Interviewer: What is the target?

Designer: Bacterial D-3-phosphoglycerate dehydrogenase, an enzyme of serine biosynthesis, from Pseudomonadota. Our sequence may cover just one domain.

Interviewer: And the site?

Designer: The helix spanning T28 to Q37, the loop and strand that follow through Q44, and a neighbouring stretch from E60 to P77.

Interviewer: The target sequence is: MNFPEVSLPLHGGRRLMHIHENRPGVLTALNQIFADQGVNIAAQYLQTSARMGYVVIDIEADSDVAEKALLAMKAIPGTIRARLLY

The starting binder, an antibody Fv, is: VH: EVQLVESGGGLVKPGGSLRLSCAASGFTFSDNSMNWVRQAPGKGLEWVGRIRTKLFGYPTDYAAPVKGRFTISRDDSKNTLYLQMNSLKSEDTAVYYCTTVQYSPSYYNNETYWGQGTLVTVSS VL: QSVLTQPPSVSGAPGQRVTISCTGSSSNIGSGSNVYWYQQLPGTAPKLIIYGYDKRPSGVPDRFSASKSGPSASLAITGLQAEDEADYYCQSHDSSLNGAPVFGTGTKVTVL

Here is the predicted structure of the unmutated complex.
């Protein structure tokens, strides 16, 4: 497994995490949240197993936008945990 | 290939009503939020409203000039977006486009797609 | 409703470089929101030429480029050609309006 190179944007960079049941459509729903808010995704890191998936998403956005995204992420069916990491 | 085709435009008197449709193909319509954007003759682009997906309960948002008069809906089984326009005014005269924003995992970015537009003329 | 400000027109001779500014605010371009640029030929729908504030879709020539700084974005067209004569619009999303799309006022590019 290759670890993505992590770089913070100069300003406004945020990192989100989502852990979910391994079911169809969760990743698509995650990405649509960012599309609806016009959020530029700087990087994604995904790992799945038979039962679970998780994604780490780096976005170029301020904290208010990131917290709105976090609330929407928690509403996706199949969500186990979602966090704003920084 | 993503295709969006608007229909239902025409001539309508002030105070009247009109319903626009947008037929979508080439993508999973039910996974995508949809927007209406309009352009009055010789003027710029103006966002009209948005409807999100079933997952979130189909929430809608509207620009102030149309709020309370326009209603956006969708039928995911028909891959069709609708705009119901009531209490039409002359300033609603425009070409109406349906648009979508799609995330591309290959590019880690969002691209927009547009239909050809349908003309609505509100005139006595 | 929020709007992004663009100059009404710019012009250049064939082969020259023109730039189009797009001035927003801290709640849209300044918040890190994505920036799109559209080319609109007369009688046609807008065509996406820039997304992600500086990226070109497949098929868009590299003489189109864009950047942003703070609440403002800029589109540059180098090697100006007759077919570049069109209206150009920027677009972002406004976080104060729940991510609603906001469009620029539009710029007519004239090739002399």
């Amino acid at each position: 497994m290759n670890f993505p190179e992590v770089s913070l944007p100069l300003h406004g960079g945020r990192r989100l995490m989502h852990i979910h049941e391994n079911r169809p459509g969760v990743l698509t729903a995650l990405n649509q949240i960012f599309a609806d808010q016009g959020v530029n995704i700087a990087a994604q890191y995904l790992q799945t197993s038979a039962r679970m998936g998780y994604v780490v998403i780096d976005i170029e956005a301020d904290s208010d936008v990131a917290e709105k995204a976090l609330l929407a992420m928690k509403a996706i069916p199949g969500t186990i945990r979602a966090r704003l990491l920084y | 290939e993503v295709q969006l085709v608007e229909s239902g435009g025409g001539l309508v008197k002030p105070g009247g009503s009109l319903r626009l449709s947008c037929a979508a193909s080439g993508f999973t319509f039910s996974d995508n939020s949809m927007n209406w954007v309009r352009q009055a003759p010789g003027k710029g682009l103006e966002w009209v409203g948005r409807i999100r997906t079933k997952l979130f309960g189909y929430p809608t948002d509207y620009a102030a000039p149309v709020k309370g008069r326009f209603t956006i809906s969708r039928d995911d089984s028909k891959n069709t977006l609708y705009l119901q326009m009531n209490s039409l005014k002359s300033e609603d005269t425009a070409v109406y486009y349906c648009t979508t924003v799609q995330y591309s995992p290959s590019y880690y970015n969002n691209e927009t797609y547009w239909g050809q537009g349908t003309l609505v003329t509100v005139s006595s | 409703q929020s709007v992004l400000t663009q100059p009404p027109s710019v012009s250049g001779a064939p082969g020259q470089r023109v730039t189009i500014s797009c001035t927003g605010s801290s709640s849209n371009i300044g918040s890190g929101s994505n920036v799109y640029w559209y080319q609109q030929l007369p009688g046609t729908a807008p065509k996406l030429i820039i997304y992600g504030y500086d990226k070109r879709p497949s098929g868009v020539p590299d003489r189109f480029s864009a950047s942003k700084s703070g609440p403002s974005a800029s589109l540059a067209i180098t090697g100006l050609q007759a077919e570049d004569e069109a209206d150009y619009y920027c677009q972002s999303h406004d976080s104060s309006l729940n991510g609603a799309p906001v469009f620029g006022t539009g710029t007519k590019v004239t090739v002399l």

Designer: Numbering runs sequentially along each chain. H: marks the binder's heavy chain, L: its light chain, and unprefixed residues are the target's. Every structure and binding effect here is computed, not measured. Each step is compared with the reference, the best design so far.

Interviewer: We begin with H:R52N + H:Y103Q. H:R52 forms a salt bridge with D36, while H:Y103 lies against N31 and I41 and hydrogen-bonds to Q44. Is binding tightened or loosened?

Designer: Seemingly neither, as predicted, so the reference stays. H:N52 hydrogen-bonds to D36 and H:Q103 to N31, while H:N110 loses its bond to the V39 backbone. The new polar contacts may offset the losses.

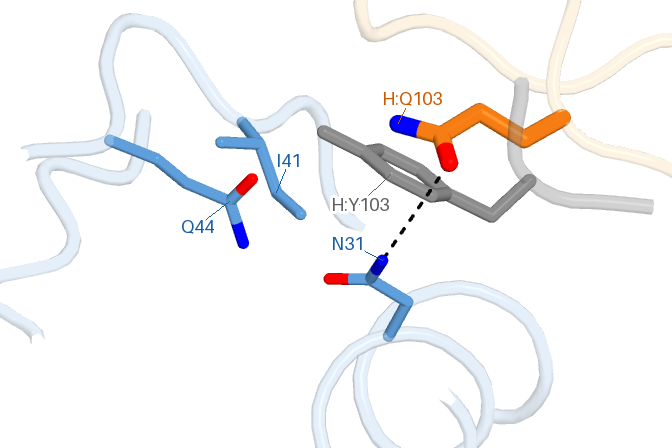
H:Y103Q near N31, I41 and Q44, with the old side chain gray, the new one orange and target residues blue. These views use one predicted model apiece and draw its polar contacts as dashes; the discussion ignores those that don't recur across predictions.

Interviewer: Take H:L55V + L:S33K. H:L55 rests on P77, and L:S33 grazes Q37 and G38. The predicted consequence?

Designer: Improvement. This becomes the reference. H:V55 settles against A29 and I76, H:F56 also reaches I76, and L:K33 bonds to the Q37 backbone, though L:S31 loses its backbone bond with D62. Snugger hydrophobic packing, lysine's longer reach, or both could be responsible.

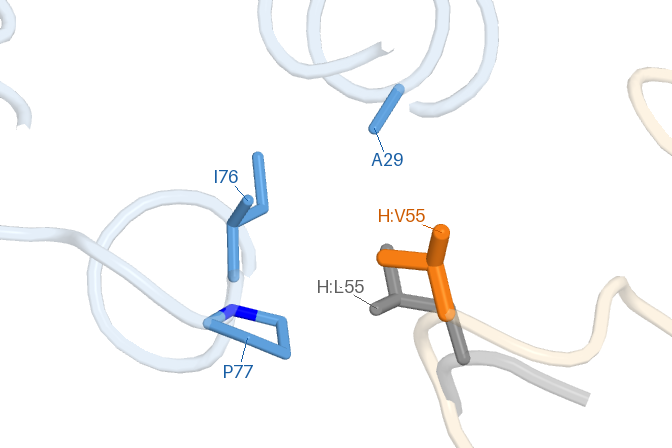
H:L55V beside A29, I76 and P77.

Interviewer: In H:D31G + H:S33Q, the aspartate being replaced touches T28 and the serine hydrogen-bonds to D36. What happens to binding?

Designer: It is predicted to deteriorate sharply. H:G31 only brushes Q32, and H:Q33 meets D36 without a hydrogen bond. H:R50 also loses its bond to the D36 backbone. Glutamine may be too long for this spot, while glycine removes the side chain facing T28.

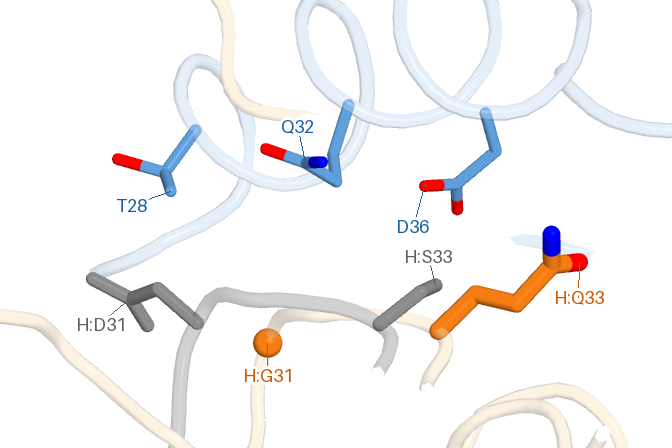
H:D31G + H:S33Q with T28, Q32 and D36.

Interviewer: Now H:S33Q + H:N110S. H:S33 bonds to D36, and H:N110 contacts A35 and bonds to the V39 backbone. Does binding go down?

Designer: Yes, it goes down in the prediction. H:S110 hardly reaches A35, and both H:Q33 and H:R50 again fail to bond to D36. That repetition suggests a small hydroxyl suits H:33, although the glutamine is never tested alone.

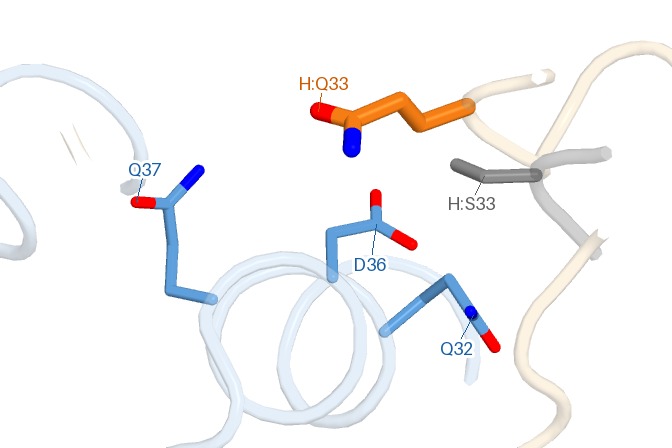
H:S33Q among Q32, D36 and Q37.

Interviewer: H:V55 sits against A29 and I76, and L:G32 skims E60. Would H:V55E + L:G32R compromise the hold?

Designer: Unlikely; the computed hold stays about the same, and neither is kept. H:E55 retains A29 but loses I76. L:R32 lies along E60 and A61 and bonds to the G12 backbone. A light-chain gain may be masking a heavy-chain loss.

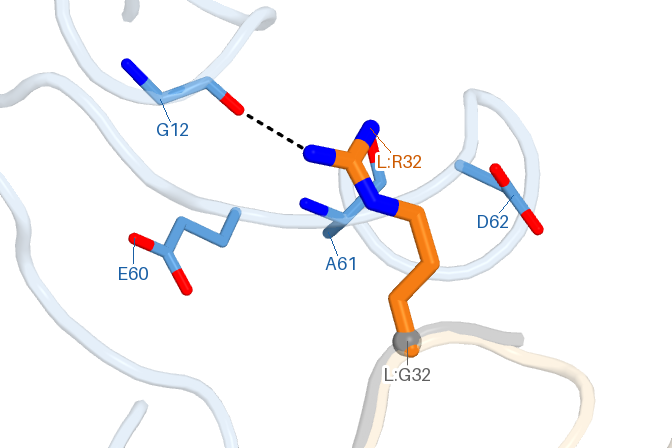
L:G32R with G12, E60, A61 and D62.

Interviewer: In the reference, H:R52 simply leans on D36, and the L:S95 backbone bonds to K68. With H:R52Y + L:S95Y, is binding tighter or looser?

Designer: Neither, by the look of the model, so we keep the reference. H:Y52 touches D36 and bonds to Q37. L:Y95 spreads over D64, V65 and K68 but gives up the backbone bond. Both rings seem to fit without a net benefit.

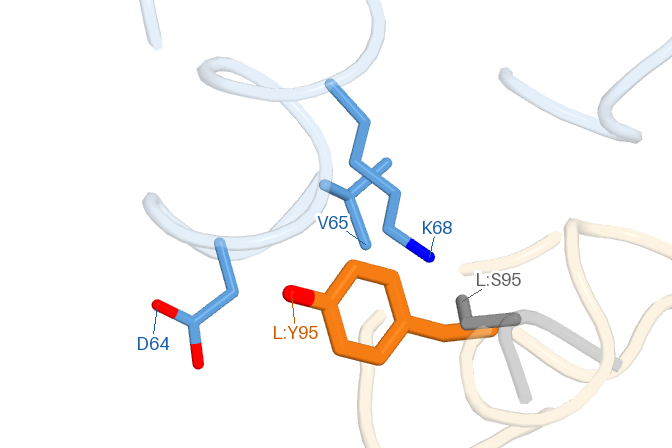
L:S95Y alongside D64, V65 and K68.

Interviewer: Consider H:V55N + L:G99K. The valine contacts A29 and I76, and the glycine scarcely meets D36 and Q37. A verdict on the predicted effect?

Designer: Decline, and a steep one. H:N55 makes only glancing contacts, and H:F56 loses I76. L:K99 presses against Q37, while L:N98 loses its backbone bond to that residue. Asparagine may suit the hydrophobic patch poorly, or lysine may crowd Q37.

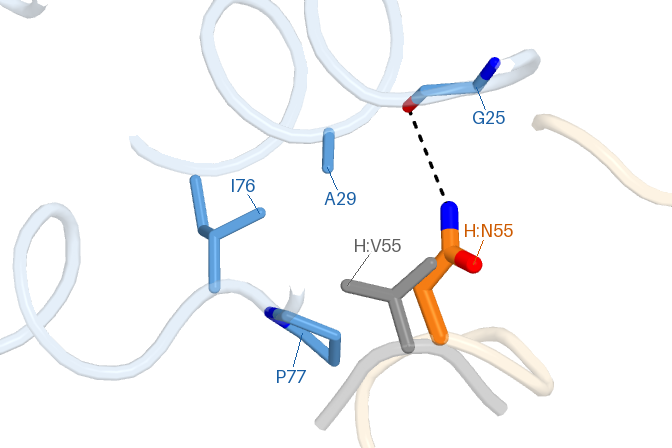
H:V55N near G25, A29, I76 and P77.

Interviewer: H:D31 touches T28, and H:N109 just brushes N40. What happens when the binder carries H:D31Y + H:N109K?

Designer: Predicted binding weakens. H:Y31 covers G25 as well as T28, and H:K109 finds no lasting contact. These small changes don't explain the decline.

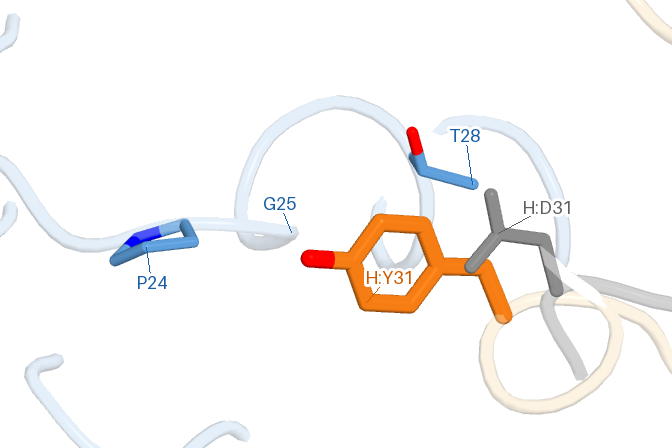
H:D31Y beside P24, G25 and T28.

Interviewer: Then H:D31E + H:F56K, where the aspartate meets T28 and the phenylalanine rests on I33 and I76. Does binding drop?

Designer: No, it is predicted to stay level, and the reference stands. H:E31 adds a hydrogen bond to T28, while H:K56 only grazes I33 and D36. Heavy-chain contacts around V39 to Q44 also rearrange. Those gains may compensate for the missing ring.

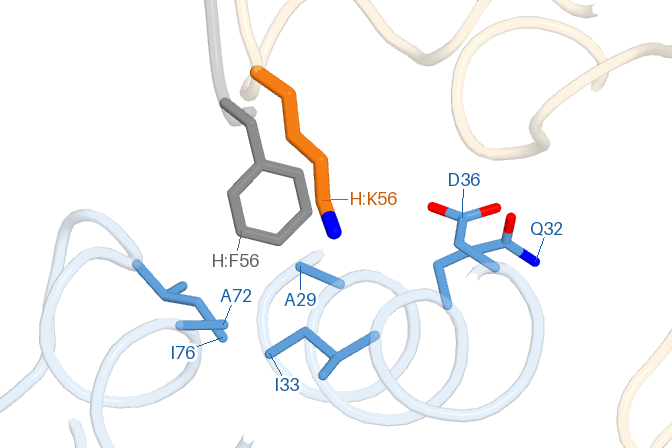
H:F56K with A29, Q32, I33, D36, A72 and I76.

Interviewer: L:H93 lies against Q37 and G38 and bonds to the D36 backbone, and the L:N98 backbone bonds to Q37. Would L:H93R + L:N98H compromise the hold?

Designer: Yes, the prediction says so. L:R93 preserves the histidine's contacts, but L:H98 loses the Q37 bond. H:V101 also leaves A35, and H:N110 no longer bonds to V39. The larger side chains may disturb how both chains sit around the helix end.

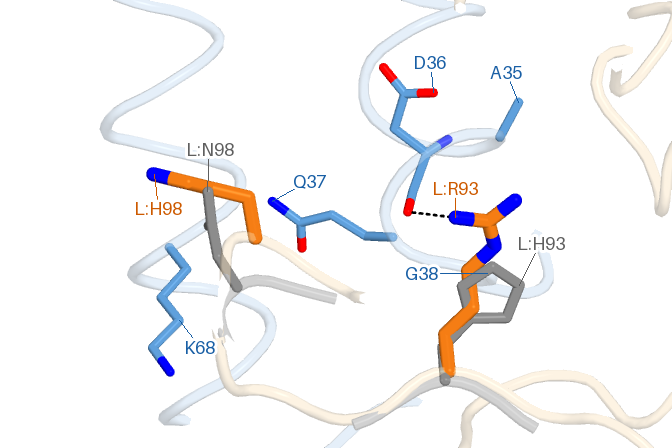
L:H93R + L:N98H around A35, D36, Q37, G38 and K68.

Interviewer: H:K52 and L:G34 come in with H:R52K + L:N34G. The old arginine contacts D36; the asparagine touches G38 and N40 and shares a backbone bond with G38. Tightened or loosened?

Designer: Tightened, according to the model, making this the reference. H:K52 still meets D36, and L:G34 keeps the G38 bond. The L:G52 backbone now bonds to N40, and L:S31 regains D62. Removing a side chain may let the backbones approach, though the lysine could contribute too.

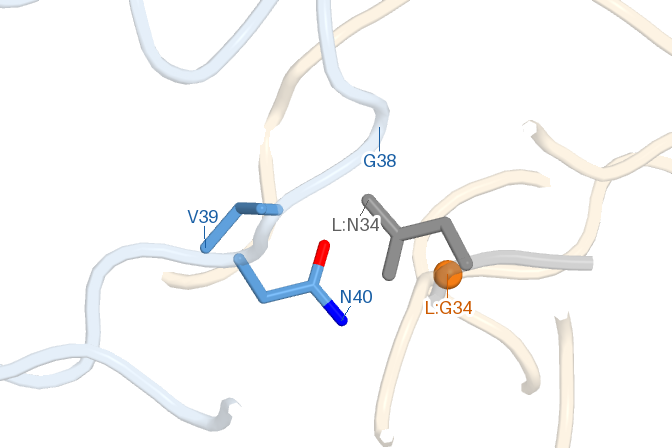
L:N34G next to G38, V39 and N40.

Interviewer: H:V55 now rests on A29, while H:N110 touches A35 and bonds to the V39 backbone. Describe the predicted effect of H:V55Y + H:N110Y.

Designer: Decline. H:Y55 touches G25 and A29. H:Y110 contacts F34, A35 and I41 and bonds to the N31 backbone instead of V39, while L:S31 loses D62. Despite covering more surface, the rings may push the binder out of position.

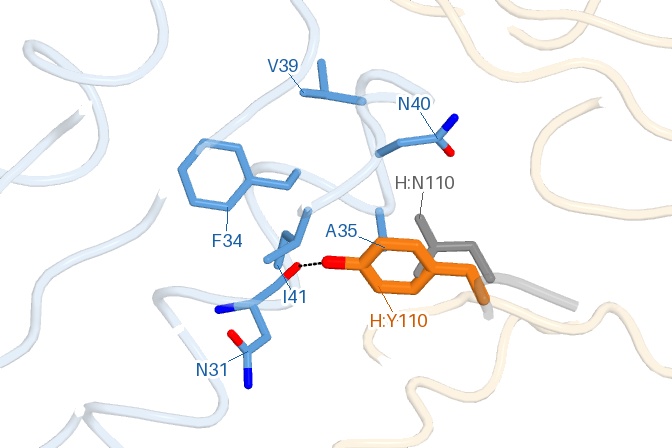
H:N110Y among N31, F34, A35, V39, N40 and I41.

Interviewer: H:Y103 lies against N31 and I41, and H:Y107 has no consistent target contact. What does H:Y103F + H:Y107L do to binding?

Designer: It is predicted to improve, and both substitutions enter the reference. H:F103 keeps the same partners, and H:L107 stays off the target. H:Y108 gains A43 and a bond to the Q44 backbone, and the H:V101 backbone bonds to Q32, though H:K52 leaves D36. The benefit looks indirect, perhaps from a better-seated heavy-chain loop.

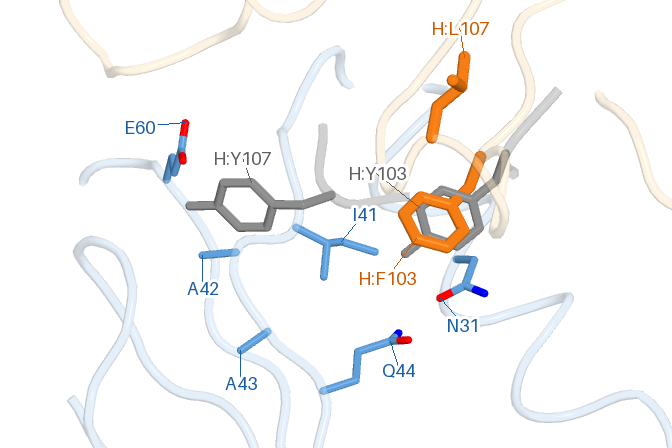
H:Y103F + H:Y107L with N31, I41, A42, A43, Q44 and E60.

Interviewer: With H:N32E + L:H93T, we replace an asparagine that grazes Q32 and a histidine that covers Q37 and G38. Does binding go down?

Designer: Yes, predicted binding falls a long way. The modelled complex is too uncertain to assign new contacts. Threonine might leave a gap, or glutamate might be repelled by D36, but both ideas are speculation.

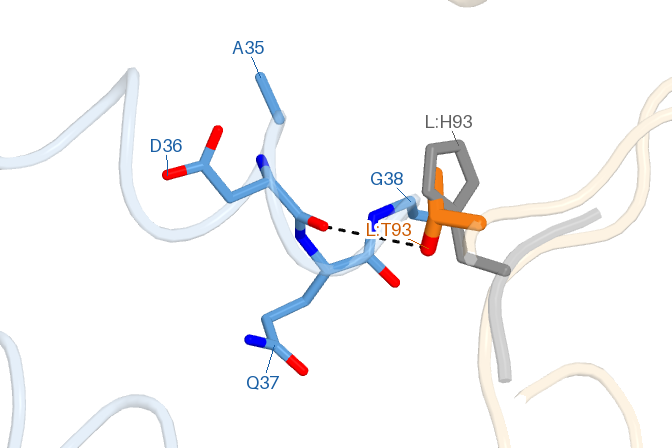
L:H93T with A35, D36, Q37 and G38.

Interviewer: H:Y108 contacts I41 and A43 and bonds to the Q44 backbone, while H:N109 skims N40. Would H:Y108S + H:N109V compromise the hold?

Designer: Unlikely; the predicted hold is about the same, so the reference stays. H:S108 bonds to the I41 backbone, and H:V109 makes no stable contact. A different backbone bond may make up for the ring.

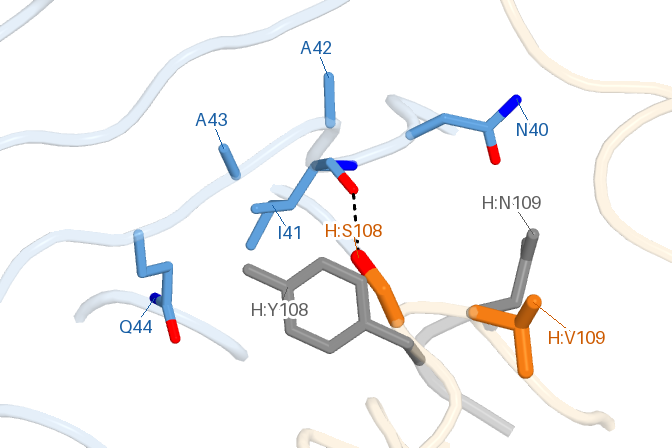
H:Y108S + H:N109V along N40, I41, A42, A43 and Q44.

Interviewer: Which design is best overall?

Designer: The one carrying H:R52K + H:L55V + H:Y103F + H:Y107L + L:S33K + L:N34G. It is predicted to bind far better than the start, with a confidently modelled interface.

Its sequence is: VH: EVQLVESGGGLVKPGGSLRLSCAASGFTFSDNSMNWVRQAPGKGLEWVGRIKTKVFGYPTDYAAPVKGRFTISRDDSKNTLYLQMNSLKSEDTAVYYCTTVQFSPSLYNNETYWGQGTLVTVSS VL: QSVLTQPPSVSGAPGQRVTISCTGSSSNIGSGKGVYWYQQLPGTAPKLIIYGYDKRPSGVPDRFSASKSGPSASLAITGLQAEDEADYYCQSHDSSLNGAPVFGTGTKVTVL

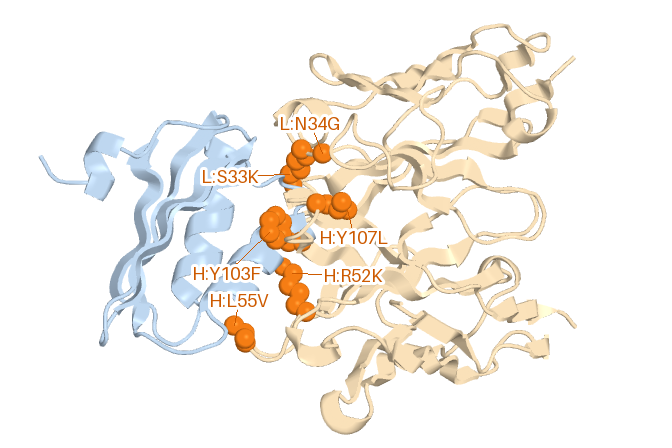
The final complex, target pale blue and binder pale orange, with side chains that differ from the start as orange spheres.

Interviewer: So what does this target want from a binder?

Designer: The predictions favor a close fit around the helix end and loop, D36 to N40, largely through backbone hydrogen bonds. That means a small serine at H:33 and arginine at H:50 for D36, asparagine at H:110 for V39, and long lysine at L:33 for Q37. Glycine suits L:34, against G38, with L:H93 and L:N98 retained nearby.

On the flanks, they favor compact valine at H:55 by I76 and phenylalanine at H:103 over N31 and I41. H:52, H:56 and H:108 look more forgiving.

They disfavor designs with glutamine at H:33, asparagine or tyrosine at H:55, serine or tyrosine at H:110, glycine or tyrosine at H:31, or replacements for L:H93. Since substitutions come in pairs, each individual preference remains an inference.